The target was an EthD domain-containing protein from the fungal group Pleosporomycetidae, and the sequence used may represent a single domain.

Target sequence: MPQDTLRVIGFLKKHPDITHEEFYEHWEKKHAPLVVPWILKHGFISYMQIHTTPTSLLSLPGAVDADGCGQMEVKDWDMFMAAMQDPYYTEVIVPDEEKFIDRKTTEVLGLKTVGVQKNFIVNGKAVDAAE

The starting binder was an 87-residue minibinder: SEEERESLERIREFKEYVLDLVDEAREKGDDEKAVKKALKKMKKAYKKRKKEAEEKGYPKEEIQMYQFLFLRQGAGIKVVIARIRKR

Computed backbone of the complex, before any changes:
């Protein structure tokens, strides 16, 4: 009944010229407000940021050396590609990324992966799954 | 599988090429003609890889990755062009 969705995952490295505090502040307070209208316009299902501070106790040794992880949930690949072809992406989103993200390192780090999202609990309730 | 390994290698080669073009565009960031040429090379490479993949029956996911890389890295070059024109 509910169809599987795609989750697009990007690992980010902060711009070398700013502090981690400045990176997380810009990402949440400046960048997210630019991204949200684009998310809504294209019907993405979710957008979230995972802030990984240098002192986070939730990081295990050997983890990916990233400063954060951005995630978007989309219905399918065509929806994601349509959003990336919107001039807003090139004209608003990418220029703002360059203010706080080390785009060169981020692109090398393995910037985005795409996986089929399987949902078992949504909003605190089990989804209809096979026995 | 060997097919999956070969597909990933082709994708890696394309990624390296397009990242090099972004670096070239940034290095020549005051020369609009050179930056536009880098974008044109990227578009040509994308079209060639897509066409080859379609003709040879390579996985659909490989073509999707070419398109993603082209759109994301092409946007990086377009930002350089926009900076030049803002002057």
């Amino acid at each position: 009944m509910p169809q599987d969705t795609l989750r697009v995952i990007g690992f980010l490295k902060k711009h070398p010229d700013i502090t981690h505090e400045e990176f997380y502040e810009h990402w949440e307070k400046k960048h997210a407000p630019l991204v949200v209208p684009w998310i809504l316009k294209h019907g993405f299902i979710s957008y979230m940021q995972i802030h990984t501070t240098p002192t986070s106790l939730l990081s295990l040794p050997g983890a990916v050396d990233a400063d954060g992880c951005g995630q978007m949930e989309v219905k399918d690949w065509d929806m994601f590609m349509a959003a990336m072809q919107d001039p807003y992406y090139t004209e608003v989103i990418v220029p703002d990324e360059e203010k706080f993200i080390d785009r060169k390192t981020t692109e090398v780090l393995g910037l985005k992966t795409v996986g089929v999202q399987k949902n078992f609990i949504v909003n605190g309730k089990a989804v209809d799954a096979a026995e | 599988s060997e097919e999956e390994r070969e597909s990933l290698e082709r994708i890696r080669e394309f990624k390296e090429y397009v990242l090099d073009l972004v670096d070239e565009a940034r290095e020549k960031g005051d020369d609009e003609k050179a930056v536009k040429k880098a974008l044109k090379k990227m578009k040509k490479a994308y079209k060639k890889r897509k066409k080859e993949a379609e003709e040879k029956g390579y996985p659909k996911e490989e073509i999707q990755m070419y398109q993603f890389l082209f759109l994301r890295q092409g946007a990086g070059i377009k930002v350089v062009i926009a900076r030049i024109r803002k002057r």

The site was mostly helical, running from the target's hydrophobic Trp77, Phe80, Met81 and Met84, past Tyr89, Thr90 and Val94, to the charged Glu97, Glu98, Arg103, Lys104 and Glu107. The binder laid helix 3 along this surface, while helix 1 met the charged end. All structures, and all judgments of whether a replacement raised, lowered or preserved binding, were computed rather than measured.

## Step 1: Q64M/Q73K

The Q64M/Q73K variant was predicted to be impaired in binding. In helix 3, Met64 lay against the target's Trp77 as Gln64 had, while Lys73 exchanged the glutamine's hydrogen bond to target Glu107 for a salt bridge. A neutral donor may have suited this spot better, since the binder's Arg72 already paired with Glu107, but the replacements were not separated. The starting sequence remained the working design.

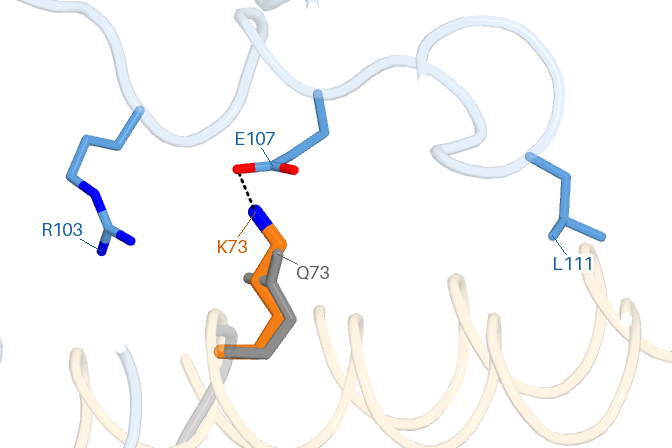
Q73K near target Arg103, Glu107 and Leu111, with the old side chain gray, the new one orange and target residues blue. The close-ups each come from a single predicted structure, whose polar contacts are dashed; a bond that most other predictions lack is treated as absent in the text.

## Step 2: F68L/G76N

For F68L/G76N, computed binding persisted roughly unchanged. The smaller Leu68 kept the phenylalanine's contacts with target Trp77, Phe80 and Met81 but no longer reached Met84, Leu111 or Lys112, and the binder's Arg72 lost its salt bridge to target Glu97. Asn76 formed a hydrogen bond to target Arg103, which glycine had only grazed. Gain and loss may have cancelled, and the pair was not retained.

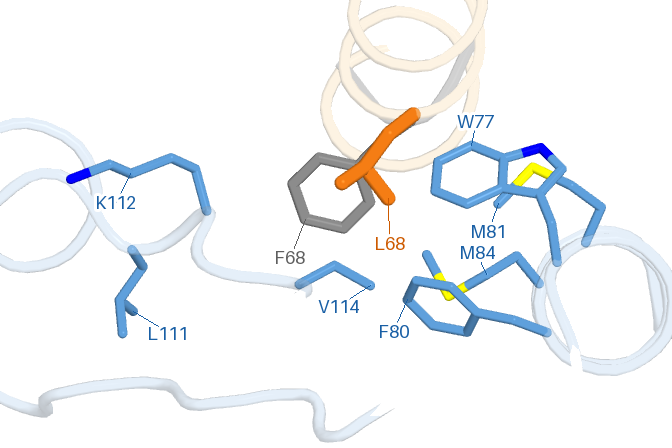
F68L beside target Trp77, Phe80, Met81 and Met84.

## Step 3: L71R/Q73R

The L71R/Q73R variant was expected to bind far less tightly than the working design and was discarded. No reliable complex could be modelled, so its contacts were unknown. Leu71 had rested on target Met84 and Gln85, and Gln73 had hydrogen-bonded to Glu107. Placing arginines on both sides of the binder's Arg72 plausibly crowded positive charge onto a partly hydrophobic surface.

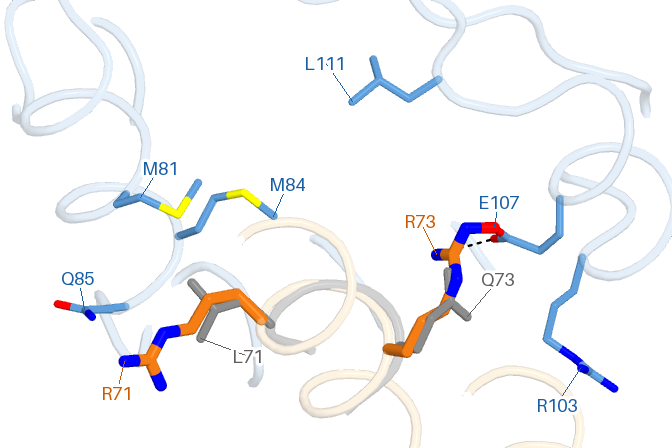
L71R/Q73R with target Met81, Met84, Gln85, Arg103 and Glu107.

## Step 4: K15R/Q64H

With K15R/Q64H, the working design was outperformed in predicted binding. In helix 1, Lys15 had hydrogen-bonded to the backbone of target Glu107, whereas Arg15 bonded to the backbone of Val108 and lay against both residues. His64 preserved the Trp77 contact, and the binder's Leu8, Ile11 and Leu19 newly met target Lys112, Leu111 and Lys104, respectively. Closer seating of helix 1 or ring-to-ring packing on the tryptophan could have contributed. Both replacements were carried forward.

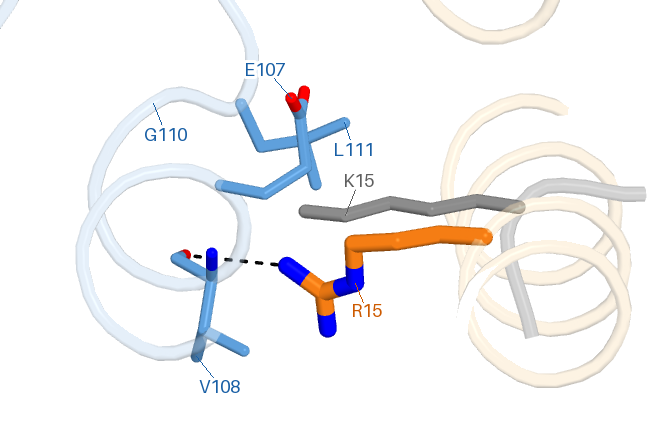
K15R beside target Glu107, Val108, Gly110 and Leu111.

## Step 5: G76H

Modelled binding of the G76H variant was improved. Gly76, in helix 3, had scarcely reached target Val94, Glu98 and Arg103. Histidine packed against all of them and hydrogen-bonded to Glu98, while the binder's Val22 and Asp23 gained packing and a salt bridge, respectively, with Arg103. A largely neutral, polar ring apparently filled the gap between opposite charges well. His76 joined the working design.

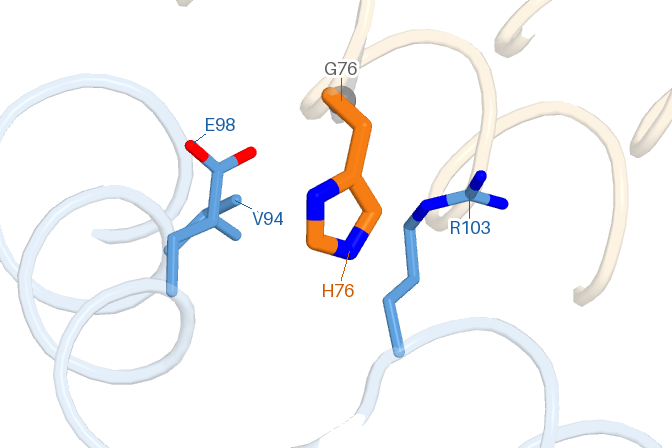
G76H among target Val94, Glu98 and Arg103.

## Step 6: H76R

For H76R, binding probably deteriorated, according to the prediction. Arginine gave up the histidine's contacts with target Val94 and Glu98 and lay instead against Arg103 and Glu107. The binder's Val22 and Asp23 also lost hold of Arg103. The longer side chain seemed to overshoot the gap and bring like charges together, and His76 was kept.

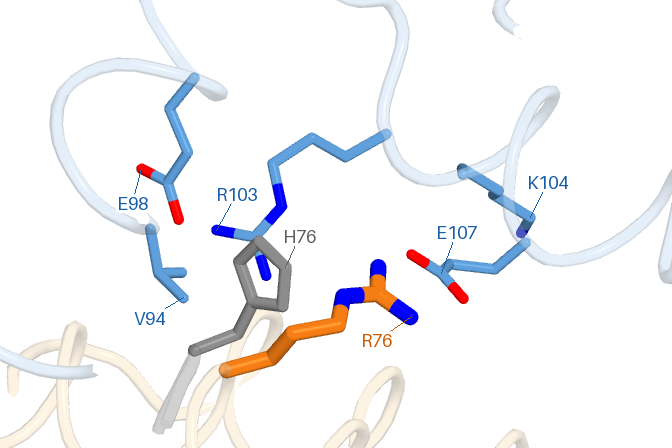
H76R with target Val94, Glu98, Arg103 and Glu107.

## Step 7: F68Y/A75Y

The F68Y/A75Y variant was predicted to bind much more weakly than the working design, and it yielded no dependable model of the complex. Phe68 had occupied the target's hydrophobic patch around Phe80 and Met84, where an added hydroxyl might have lacked a partner. Ala75 had sat against target Tyr89, Thr90 and Val94, probably with little room for a ring. Either replacement could have been responsible, and neither was kept.

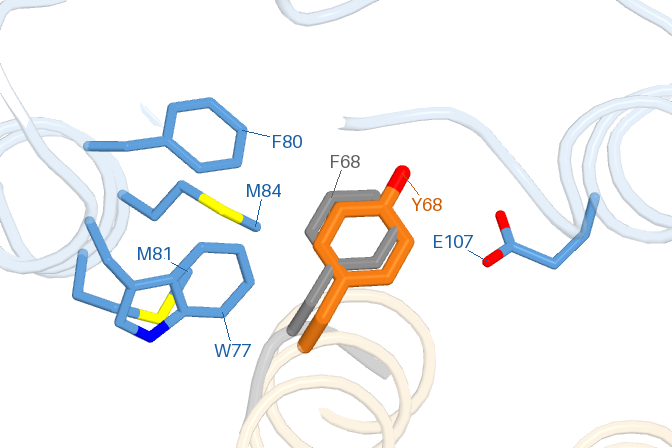
F68Y beside target Trp77, Phe80, Met81 and Met84.

## Step 8: R15E/Q73M

Against R15E/Q73M, the working design remained the better predicted binder. Glu15 touched target Leu111 but lost the arginine's hydrogen bond to the Val108 backbone. Met73 stayed against target Glu107 without the glutamine's hydrogen bond, and the binder's Val22 and Asp23 again disengaged from Arg103. Both replacements removed a donor from this acidic region, a likely cost that a new salt bridge between binder Arg26 and Glu107 did not offset.

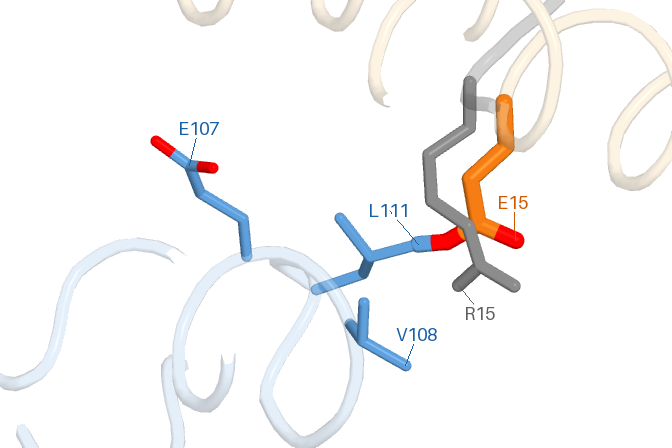
R15E near target Glu107, Val108 and Leu111.

## Step 9: Q67I/H76Q

Predicted binding of the Q67I/H76Q variant was severely impaired, and it was set aside without a credible bound structure. Gln67 had hydrogen-bonded to target Trp77 and lain against Met81, and an isoleucine side chain could not make that bond. Glutamine at position 76 kept polarity but lacked the ring that had packed among target Val94, Glu98 and Arg103. The share of each replacement was unresolved.

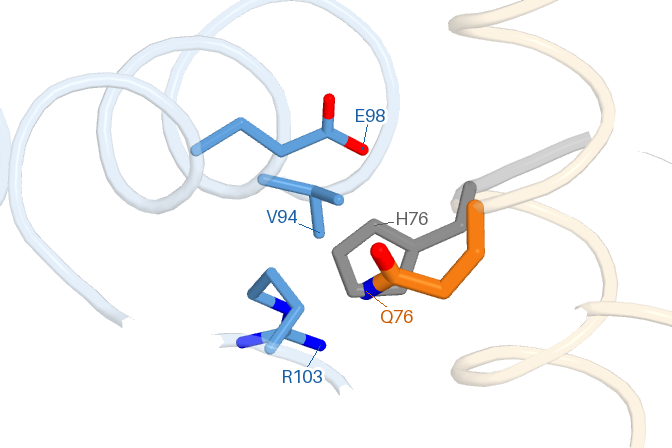
H76Q among target Val94, Glu98 and Arg103.

## Step 10: L69V/A75V

For L69V/A75V, computed binding deteriorated sharply, and the pair was dropped. The contacts explained little. Val75 met target Tyr89, Thr90 and Val94 as alanine had, and Val69 only brushed Glu107, where Leu69 had made no lasting contact. The binder's Arg72 and Val79 lost packing on target Glu107 and Glu98, respectively, although other contacts appeared. Valine, branched close to the backbone, favors helices less than leucine or alanine and may have disturbed helix 3.

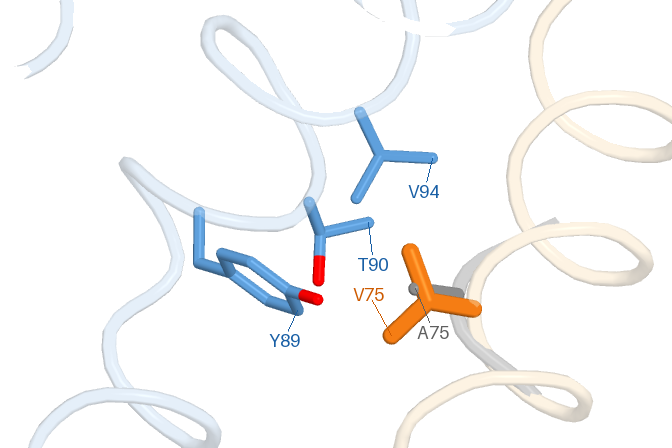
A75V against target Tyr89, Thr90 and Val94.

## Step 11: A82L

Taken alone, A82L was expected to bind more tightly than the working design. Ala82, late in helix 3, had made no persistent target contact. Leucine reached target Glu91, presumably covering the nonpolar stem of its side chain, although the binder's Val79 lost contact with Glu98. The gain probably came from extending the interface with a helix-favoring residue, and Leu82 was carried forward.

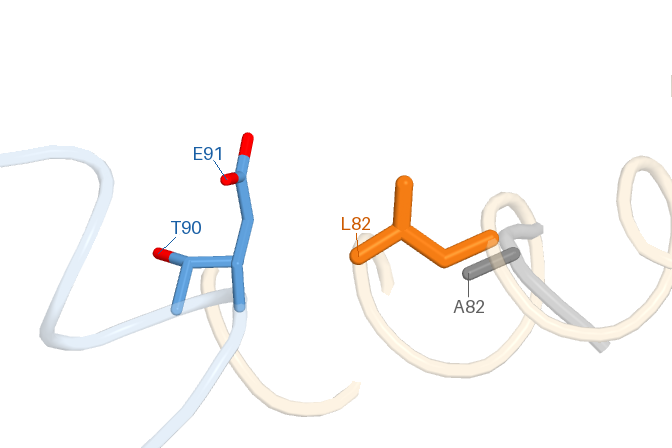
A82L beside target Thr90 and Glu91.

## Step 12: Q67E

With Q67E, the working design was approximately matched in predicted binding. Glutamate kept both the hydrogen bond to target Trp77 and the packing on Met81. Either side chain could accept a hydrogen bond from the tryptophan's ring NH, so shape and an acceptor oxygen seemed to matter more than charge. Gln67 was retained.

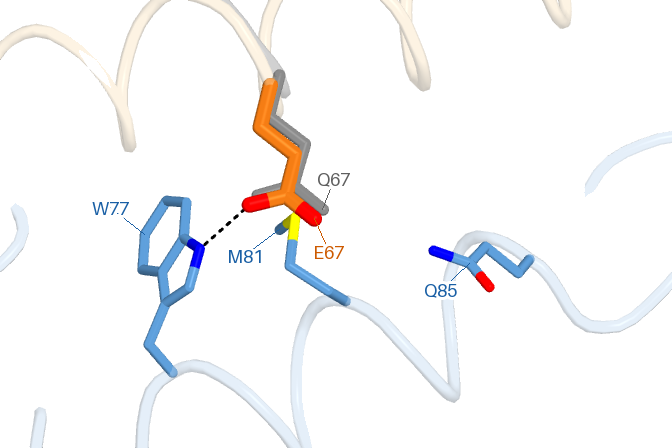
Q67E with target Trp77, Met81 and Gln85.

## Step 13: Q67E/L69N

The Q67E/L69N variant was greatly impaired in modelled binding and was not adopted. Asn69, like the leucine, had no stable target contact. Yet Glu67 now lacked the hydrogen bond to target Trp77, and the binder's Phe68 and Arg72 lost their interactions with Met81 and Tyr89, respectively. Because Q67E alone had been tolerated, the result pointed to an indirect effect of L69N.

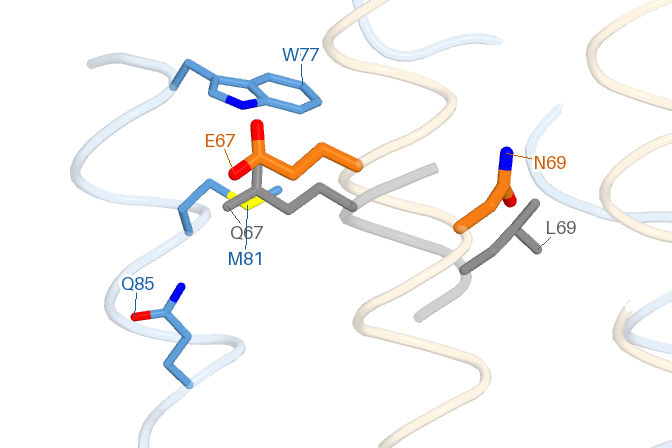
Q67E/L69N with target Trp77, Met81 and Gln85.

## Step 14: L69N

For L69N alone, predicted binding also fell steeply, so Leu69 stayed. Asparagine merely skimmed target Lys112, but the binder's Val22, Phe68 and Leu82 lost their packing on target Arg103, Met81 and Glu91, respectively. Such scattered losses suggested that Leu69 supported the binder's own fold. Asparagine, like valine, is a poorer helix former than leucine and offers less hydrophobic bulk.

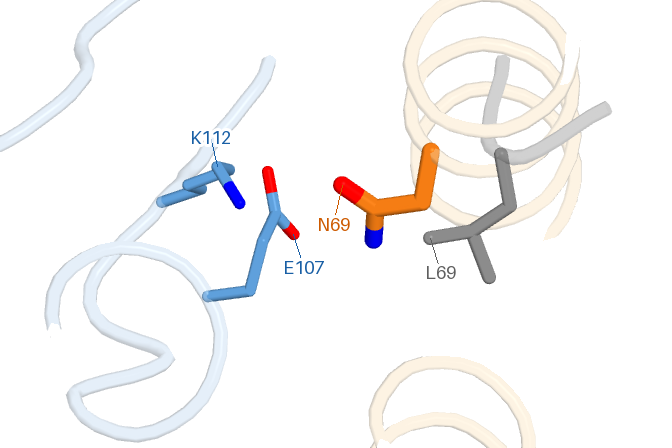
L69N near target Glu107 and Lys112.

## Step 15: Q67M/A75P

The Q67M/A75P variant was computed to bind far less tightly than the working design and was rejected, with no trustworthy placement on the target. Met67 lacked the oxygen suited to hydrogen bonding with target Trp77. Proline, having no backbone NH, could have kinked helix 3 where Ala75 had lain against target Tyr89 and Thr90. The two effects were not distinguished.

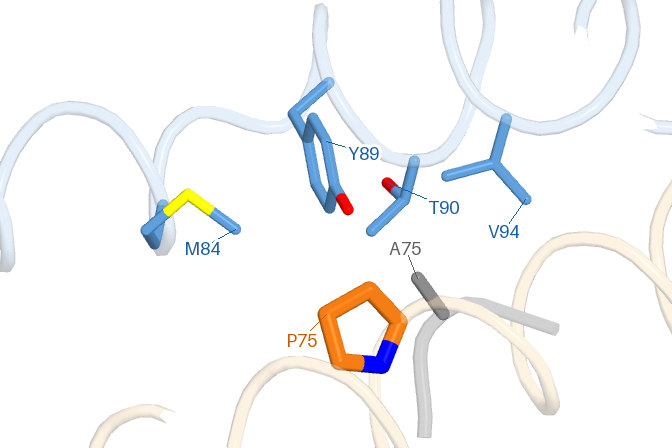
A75P with target Met84, Tyr89, Thr90 and Val94.

## Step 16: H64V/R72K

Compared with H64V/R72K, the working design was the better predicted binder and was kept. Val64 still touched target Trp77, although the binder's Gln67 lost its hydrogen bond to that residue. Lys72 preserved the Met84 contact and the Glu107 salt bridge but lost the arginine's bonds to target Tyr89 and Glu97. A single amine probably could not span the partners of the branched guanidinium group, though H64V may also have contributed.

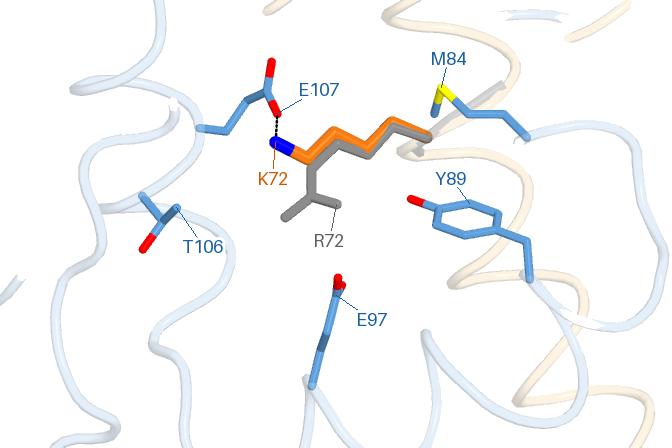
R72K among target Met84, Tyr89, Glu97 and Glu107.

## The resulting design

The best design carried K15R/Q64H/G76H/A82L. It had a confidently modelled interface and was predicted to bind far better than the starting sequence.

Final sequence: SEEERESLERIREFREYVLDLVDEAREKGDDEKAVKKALKKMKKAYKKRKKEAEEKGYPKEEIHMYQFLFLRQGAHIKVVILRIRKR

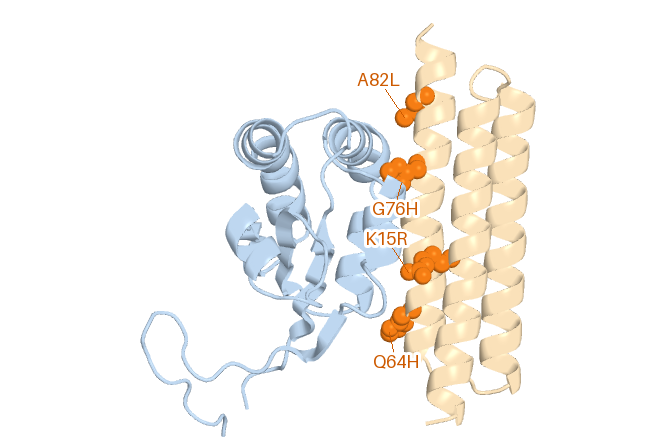
The whole final complex, with the target pale blue, the binder pale orange and side chains that differ from the start shown as orange spheres.

## What the target wanted from a binder

The predictions favored an intact helix 3 whose side chains followed the target's changing chemistry. At the hydrophobic end, binder Phe68 and Leu71 supplied nonpolar packing around target Met84, and position 67 accepted glutamine or glutamate as a partner for Trp77. In the middle, a small Ala75 lay against target Tyr89 and Thr90, with Val79 on Val94 and Pro95.

Among the target's charges, the models favored versatile hydrogen bonding: binder Arg72 spanning Tyr89, Glu97 and Glu107, Gln73 donating to Glu107, and Arg15 reaching the backbone of Glu107 and Val108. Binder Asp23 complemented target Arg103 and Lys104, while Arg26 and Arg83 paired with Glu98. The clearest predicted gains were a polar ring at position 76 and a leucine at position 82, each filling unused space. Arg15 and His64 were supported only as a pair.

The predictions argued most directly against arginine at position 76, beside target Arg103, and against asparagine in place of Leu69, a residue that mattered despite having no stable target contact. Paired replacements also counselled against larger side chains or proline at position 75, positive charge at 71 or 73, and removal of the hydrogen-bonding groups at 15, 67, 72 and 73.